# Minibinder variants against a heterokaryon incompatibility domain

The target is a heterokaryon incompatibility domain-containing protein from leotiomyceta.

Target sequence: MWLLSTNPDGSFSLTDFIGDAIPSYAILSHTWAADNQELTFQDLKNGLGFGKEGYGKIQFCSEQAERDGLRYFWVDSCCIDKSNSAELQTAINSMFRWYQNAAKCYVYLSDVSTGKHS

Starting binder: MSLREIAEEAAEQVLEHSTLPEIMPLDDSEESQITMTVIHEGRTAELVFFREDGELRARVVEVSQ

All structures and binding effects described here, however plausible, are computed predictions and not measurements.

## 1. p.Thr19Ile/p.Ser32Asn

Assuming the binder acquires p.Thr19Ile/p.Ser32Asn, the complex is predicted to be more stable. In the binder's second helix, Thr19 only grazes the target, whereas Ile19 packs against target Trp32, Met95 and Tyr99, a greasy patch that plausibly prefers hydrocarbon to a hydroxyl. Binder Asn32, in a loop, rests more fully on target Phe96 than serine does. Nearby, binder Gln33 gains a backbone hydrogen bond to target Gln100, which binder Ile34 stops touching. Neither change is tested alone. This mutant becomes the reference, the best design so far and the base for further changes.

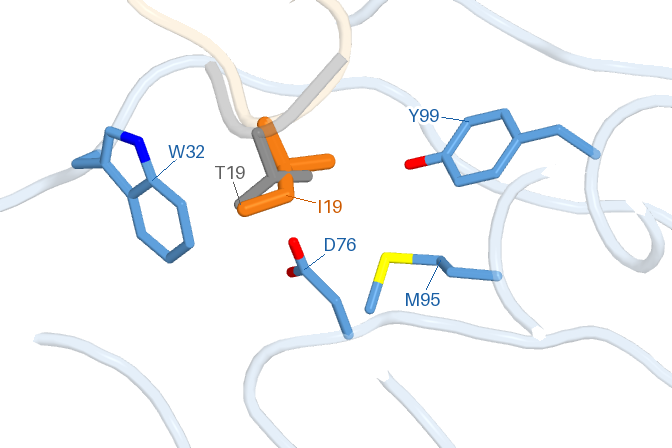
p.Thr19Ile beside target Trp32, Asp76, Met95 and Tyr99, with the old side chain gray, the new one orange and target residues blue. The close-ups each come from a single predicted structure, whose polar contacts are dashed; the text goes by what most predictions agree on, which may be fewer bonds.

## 2. p.Ile19Tyr/p.Gln33Glu/p.Glu46Ile

The p.Ile19Tyr/p.Gln33Glu/p.Glu46Ile mutant is predicted to engage the target about as strongly as the reference does. Binder Tyr19 keeps target Met95 but trades Trp32 and Tyr99 for Asp76. Binder Glu33 loses the hydrogen bond to target Gln100, and position 46 stays off the interface. New packing of binder Gln13 on target Thr31 and binder Ile34 on target Gln100 may offset the losses. The reference stays.

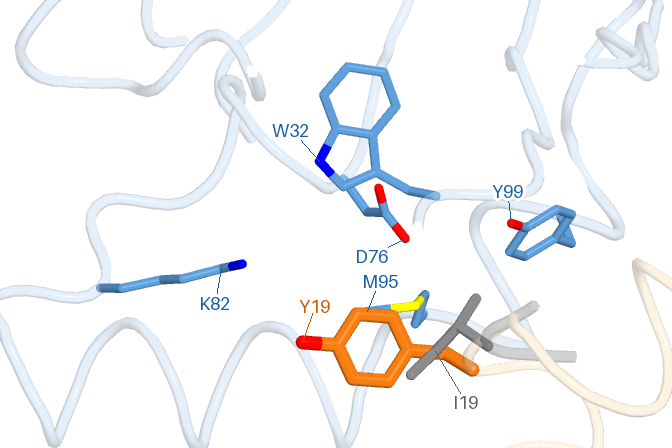
p.Ile19Tyr with target Trp32, Asp76, Lys82, Met95 and Tyr99.

## 3. p.Glu31His/p.Met36Trp/p.Val38Met

Against the reference, p.Glu31His/p.Met36Trp/p.Val38Met loses heavily on predicted affinity. Binder His31 preserves the backbone hydrogen bond to target Gln100. On the binder's first strand, Trp36 meets the same target residues as methionine (Ser29, Tyr99, Cys105 and Val107), while Met38 largely loses valine's hold on target Val107. A rigid indole may fit poorly where a flexible chain lay, though the contacts alone hardly explain so large a drop. The changes are discarded.

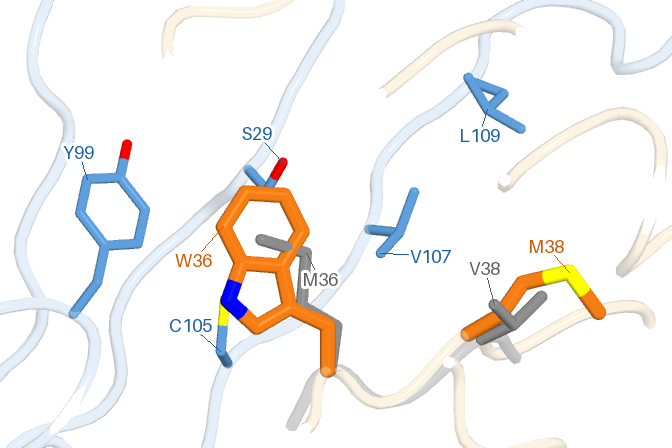
p.Met36Trp/p.Val38Met with target Ser29, Tyr99, Cys105, Val107 and Leu109.

## 4. p.Val14Ala/p.Glu31Phe/p.Val38Asp

If p.Val14Ala/p.Glu31Phe/p.Val38Asp is made, the binder is expected to bind far worse. In the reference, binder Val14 on the first helix and Val38 on the first strand both pack against target Val107. Ala14 no longer reaches it, and Asp38 brings a charge while making only marginal contact. Weakening this hydrophobic cluster is the likeliest cause, since binder Phe31 retains the backbone bond to target Gln100. The reference is kept.

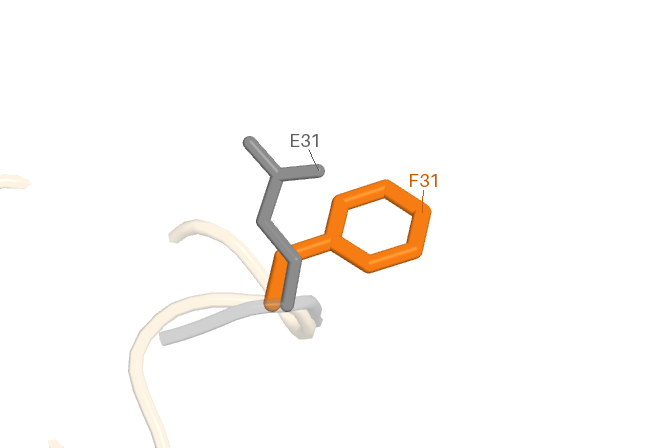
p.Glu31Phe, with no target residue near enough to be drawn.

## 5. p.Ala10Val/p.Ile19Arg

p.Ala10Val/p.Ile19Arg likely makes the binder looser than the reference, according to the prediction. Binder Arg19 forms a salt bridge with target Asp76 and keeps Met95, but it approaches the like-charged Lys82 and gives up Trp32 and Tyr99. On the first helix, binder Val10 adds target Val107 to alanine's contact with Leu109, while binder Val38 loses Val107. The salt bridge apparently cannot make up for these rearrangements, and neither change is kept.

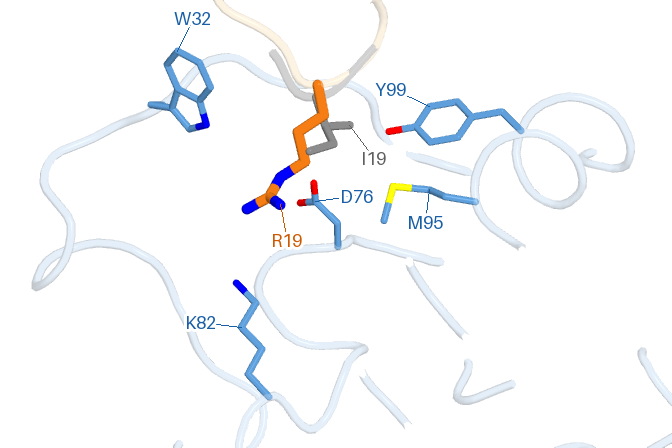
p.Ile19Arg with target Trp32, Asp76, Lys82, Met95 and Tyr99.

## 6. p.Pro25Val/p.Thr35Ile

With p.Pro25Val/p.Thr35Ile, the modelled complex becomes less stable. Binder Pro25 lies against target Phe96, and valine makes no lasting contact in its place. Binder Asp27 moves onto Phe96 and binder Gln33 loses its bond to target Gln100, suggesting that proline also shapes this loop. Binder position 35 only brushes target Cys105 as either residue. The reference stands.

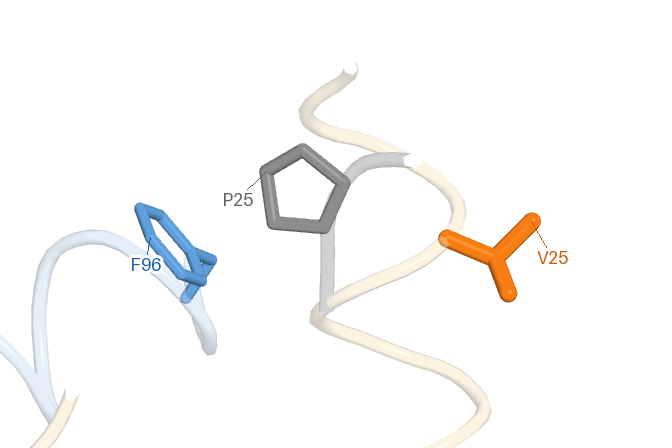
p.Pro25Val with target Phe96.

## 7. p.Glu9Pro/p.Gln13Asn/p.Met36Lys

The p.Glu9Pro/p.Gln13Asn/p.Met36Lys mutant is predicted to engage the target far less strongly than the reference. No reliable bound arrangement emerges, so its contacts are unknown. Binder Lys36 would put a charge where methionine packs among target Ser29, Tyr99, Cys105 and Val107. Binder Pro9 could disrupt the first helix even though Glu9 has no steady target contact, and Asn13 shortens a side chain that skims target Thr31. None is carried forward.

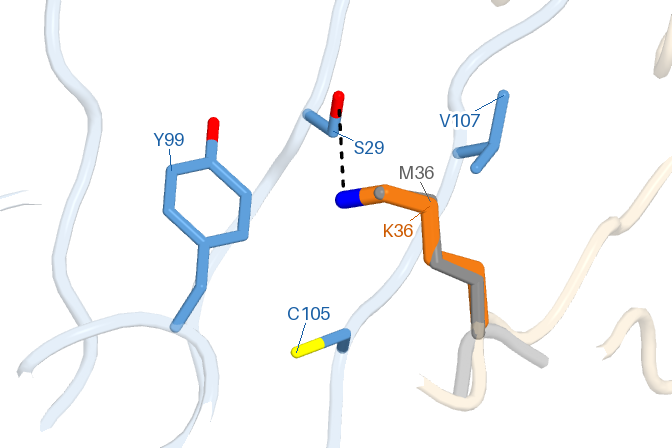
p.Met36Lys with target Ser29, Tyr99, Cys105 and Val107.

## 8. p.Asn32Arg/p.Met36Ile

Compared with the reference, p.Asn32Arg/p.Met36Ile loses on computed affinity. Binder Arg32 still rests on target Phe96. Binder Ile36 keeps target Cys105 and Val107 and adds Tyr106, but misses Ser29 and Tyr99, so methionine's unbranched reach may matter. Binder Leu20 replaces Ile19 against target Tyr99, and a backbone bond between binder His17 and target Trp32 appears as that from binder Gln33 to target Gln100 disappears. The reference is unchanged.

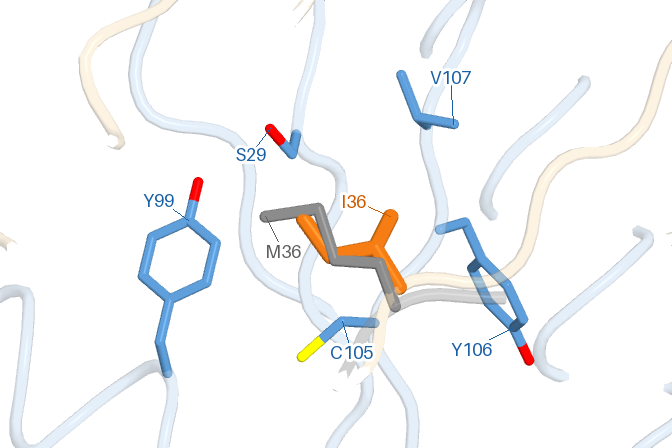
p.Met36Ile with target Ser29, Tyr99, Cys105, Tyr106 and Val107.

## 9. p.Ser18Leu/p.Gln33Arg/p.Ile39Pro

If p.Ser18Leu/p.Gln33Arg/p.Ile39Pro is introduced, predicted binding gets worse. Binder Pro39 keeps target Gln64 but swaps Tyr106 for Phe60, and proline, lacking a backbone NH, generally suits strands poorly. Binder Leu18 packs on target Ser29, His30 and Thr31, a loop region that serine scarcely touches, and Arg33 keeps the bond to target Gln100.

Elsewhere, binder Gln13 bonds to the target's Ser110 backbone and binder Thr37 meets target Tyr106. However, binder Ile19 and Asn32 lose target Tyr99 and Phe96, respectively, which may outweigh those gains. The mutant is set aside.

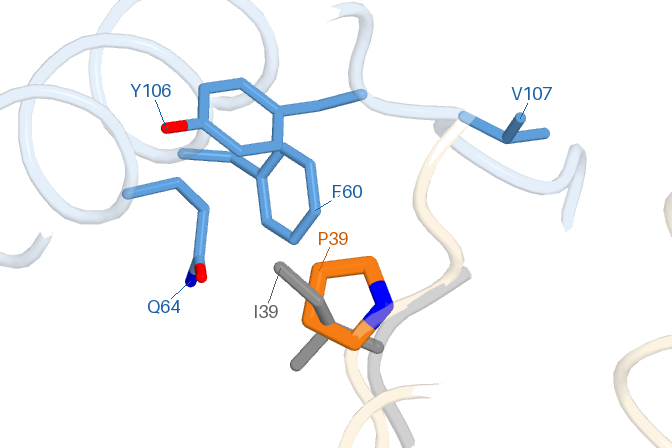
p.Ile39Pro with target Phe60, Gln64, Tyr106 and Val107.

## 10. p.Ile19Phe/p.Ile23Val/p.Ile34Leu

p.Ile19Phe/p.Ile23Val/p.Ile34Leu is predicted to make a looser binder than the reference. Binder Phe19 loses target Trp32 and Tyr99, and the shorter Val23 loses Phe96 and Tyr99, leaving both on Met95 alone. Binder Leu34 retains target Phe96 and Tyr99 and adds Gln100, though binder Gln33 loses its bond there. All the changes remain hydrophobic, so shape probably matters on this aromatic surface. They are not retained.

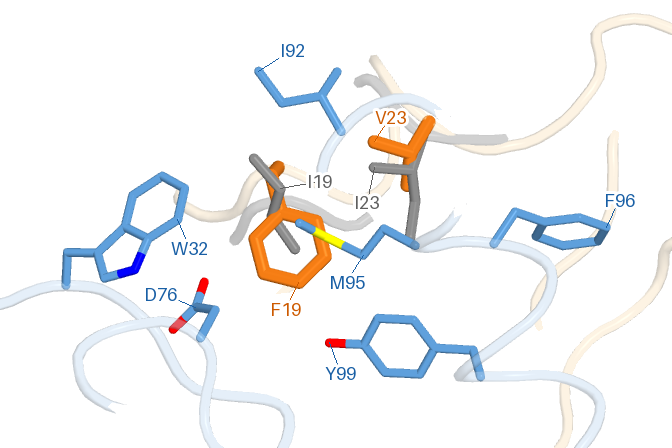
p.Ile19Phe/p.Ile23Val with target Trp32, Asp76, Ile92, Met95, Phe96 and Tyr99.

## 11. p.Met1Gln/p.Gln33Arg/p.Val63Leu

Assuming the binder acquires p.Met1Gln/p.Gln33Arg/p.Val63Leu, the complex is expected to be more stable. Binder Arg33 makes the same backbone hydrogen bond to target Gln100 as glutamine, and positions 1 and 63 have no steady target contact before or after. The contacts do not explain the gain, and since Arg33 also occurs in mutant 9, it is no guarantee of improvement. This mutant becomes the reference.

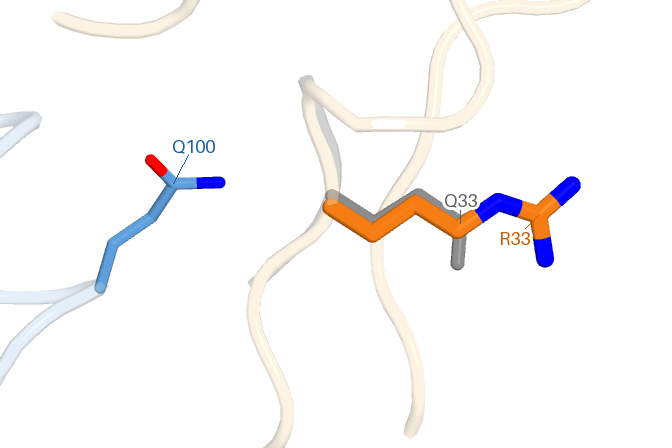
p.Gln33Arg with target Gln100.

## 12. p.Glu22Ala/p.Asp53Arg/p.Val60Ile

The p.Glu22Ala/p.Asp53Arg/p.Val60Ile mutant is predicted to engage the target more strongly than the reference. These binder positions, in the second helix, a loop and the third strand, make no steady target contact in either form, and binder Ile39 loses a contact with target Phe60. Reduced negative charge or a steadier fold could contribute, but the interface offers no explanation. All three changes enter the reference.

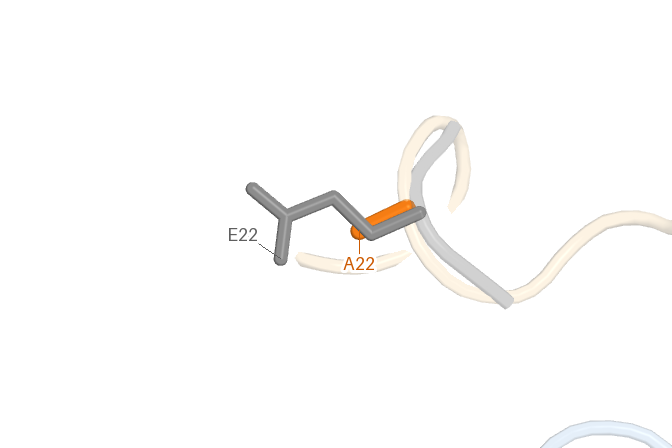
p.Glu22Ala, with no target residue close enough to be shown.

## 13. p.Gln13Glu/p.Met24Pro

Against the reference, p.Gln13Glu/p.Met24Pro loses by a wide margin on predicted affinity. Binder Glu13 keeps target Thr31 and brings its charge up to the hydrophobic Leu109. Binder Pro24 only grazes target Ile92 and Phe96, whereas methionine packs on Phe96, and binder Pro25 loses that ring too. Binder Leu20 replaces Ile19 on target Tyr99, and binder Leu26 reaches target Arg97. A reshaped loop may account for much of the loss. The reference is kept.

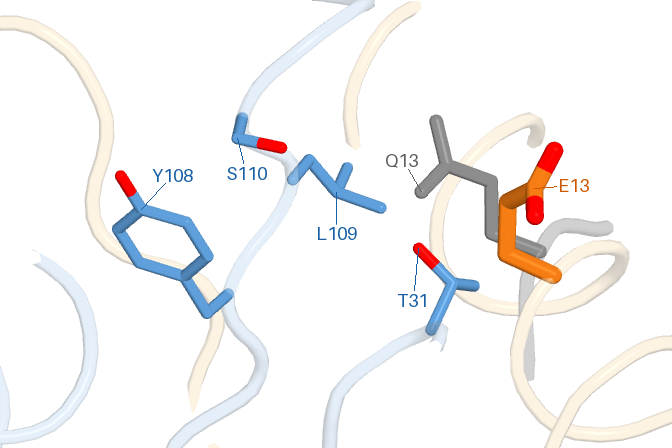
p.Gln13Glu with target Thr31, Tyr108, Leu109 and Ser110.

## 14. p.Glu9Asp/p.Ile19Val/p.Met24Gln

If p.Glu9Asp/p.Ile19Val/p.Met24Gln is made, the binder is predicted to bind worse. Binder Val19 holds target Met95 and Tyr99 but falls short of Trp32. Binder Gln24 still meets target Phe96, though with a more polar side chain, and Asp9 loses a faint touch on target Val112. Binder Ala10 also leaves target Leu109, and binder Arg33 loses its bond to target Gln100. These small losses probably add up, and the changes are dropped.

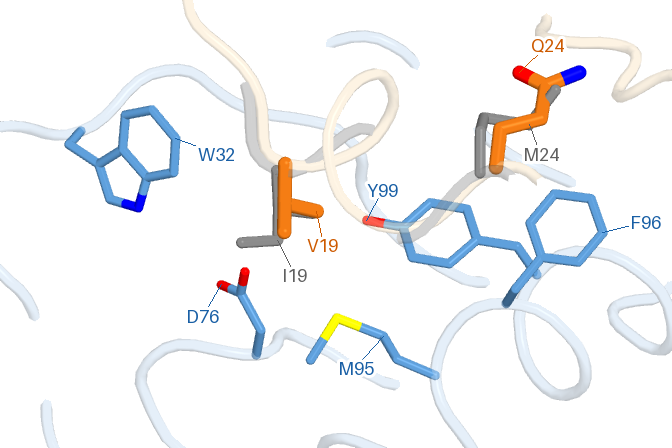
p.Ile19Val/p.Met24Gln with target Trp32, Asp76, Met95, Phe96 and Tyr99.

## 15. p.Ile23Glu/p.Asn32Phe/p.Ile39Thr

p.Ile23Glu/p.Asn32Phe/p.Ile39Thr likely makes the binder far looser than the reference, and the prediction settles on no dependable complex. Binder Glu23 would place a carboxylate where isoleucine packs on target Met95, Phe96 and Tyr99, a plausible major penalty. Binder Thr39 offers less hydrophobic surface for target Gln64 and Tyr106, and Phe32 adds bulk beside target Phe96. Their separate effects are unknown. The reference stays.

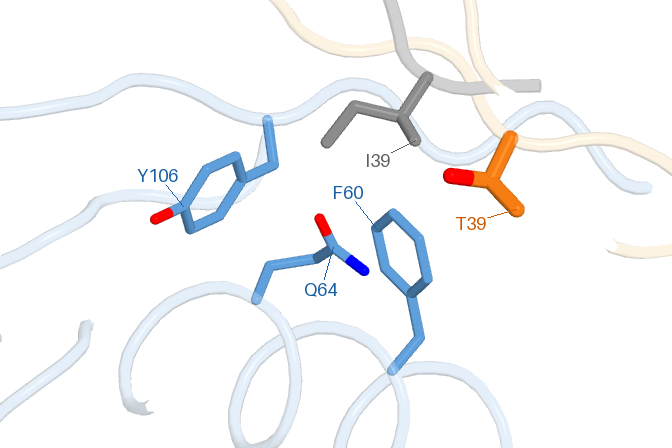
p.Ile39Thr with target Phe60, Gln64 and Tyr106.

## 16. p.Gln1Asn/p.Val14Tyr/p.Ile19Asp

With p.Gln1Asn/p.Val14Tyr/p.Ile19Asp, the modelled complex is far less stable. Binder Tyr14 keeps target Val107, packs on Ser29, His30 and Thr31, and hydrogen-bonds to Ser29 and His30. Binder Asp19 and the His17 backbone both bond to target Trp32. However, Asp19 gives up isoleucine's packing and sits near the like-charged target Asp76, while binder Ala10 and Gln13 lose target Leu109 and Thr31. Binder position 1 remains off the interface. The new hydrogen bonds seem unable to pay for repulsion and lost packing, and the reference is kept.

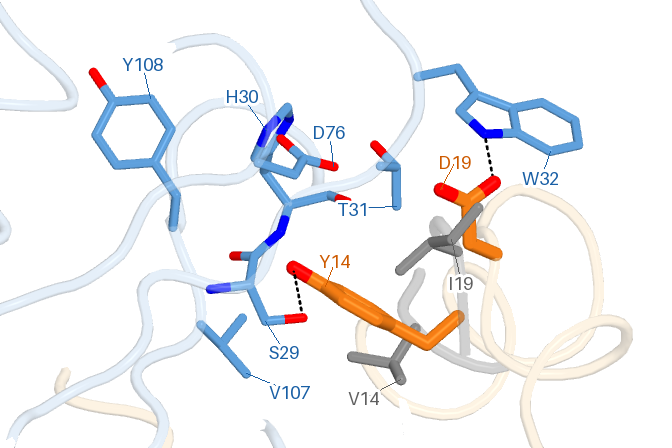
p.Val14Tyr/p.Ile19Asp with target Ser29, His30, Thr31, Trp32, Asp76, Val107 and Tyr108.

## The best design

Mutant 12, which also carries the changes from mutants 1 and 11, is the best overall. It has a confidently modelled interface and is predicted to bind far better than the starting design.

Final binder: QSLREIAEEAAEQVLEHSILPAIMPLDDSEENRITMTVIHEGRTAELVFFRERGELRARIVELSQ

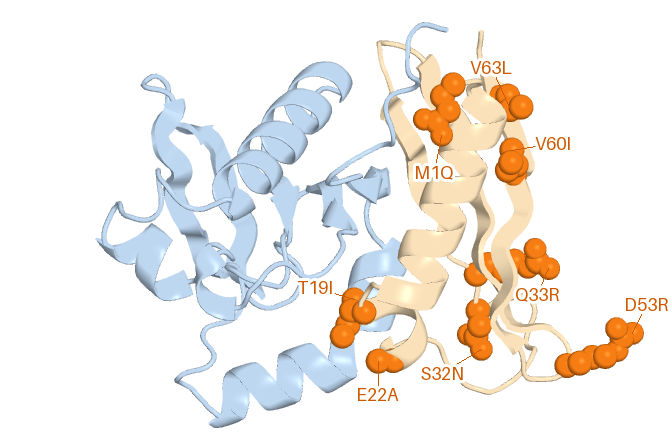
The final complex, with the target pale blue, the binder pale orange and side chains that differ from the start as orange spheres.

## What this target wants

The predictions favor a binder strand that pairs with the target's own, with the backbone of binder Thr37 bonding to target Cys105 and Val107. Around it, they favor flexible, hydrophobic Met36 reaching target Ser29 and Tyr99, compact Val14 and Val38 on target Val107, and Ile39 on target Gln64 and Tyr106. Binder Ala10, Gln13 and His17 extend the interface to target Leu109, Thr31 and Trp32.

On the target surface formed by Trp32, Met95, Phe96 and Tyr99, the predictions favor aliphatic side chains of the right size: binder Ile19, Ile23 and Ile34, with Met24, Pro25 and the polar Asn32 covering Phe96. Tyr19 is tolerated in one combination. Binder positions 31 and 33 bond to target Gln100 through backbone, and that bond survives several side-chain changes.

Because changes always come in groups, the warnings are inferences. The predictions disfavor charges at binder positions 19, 23, 36 and 38, shrinking the hydrophobic residues that carry the interface, added bulk at 14, 36 or 38, new prolines at 9, 24 or 39, and removal of Pro25. Extra hydrogen bonds or a salt bridge do not rescue the mutants here that also lose hydrophobic packing.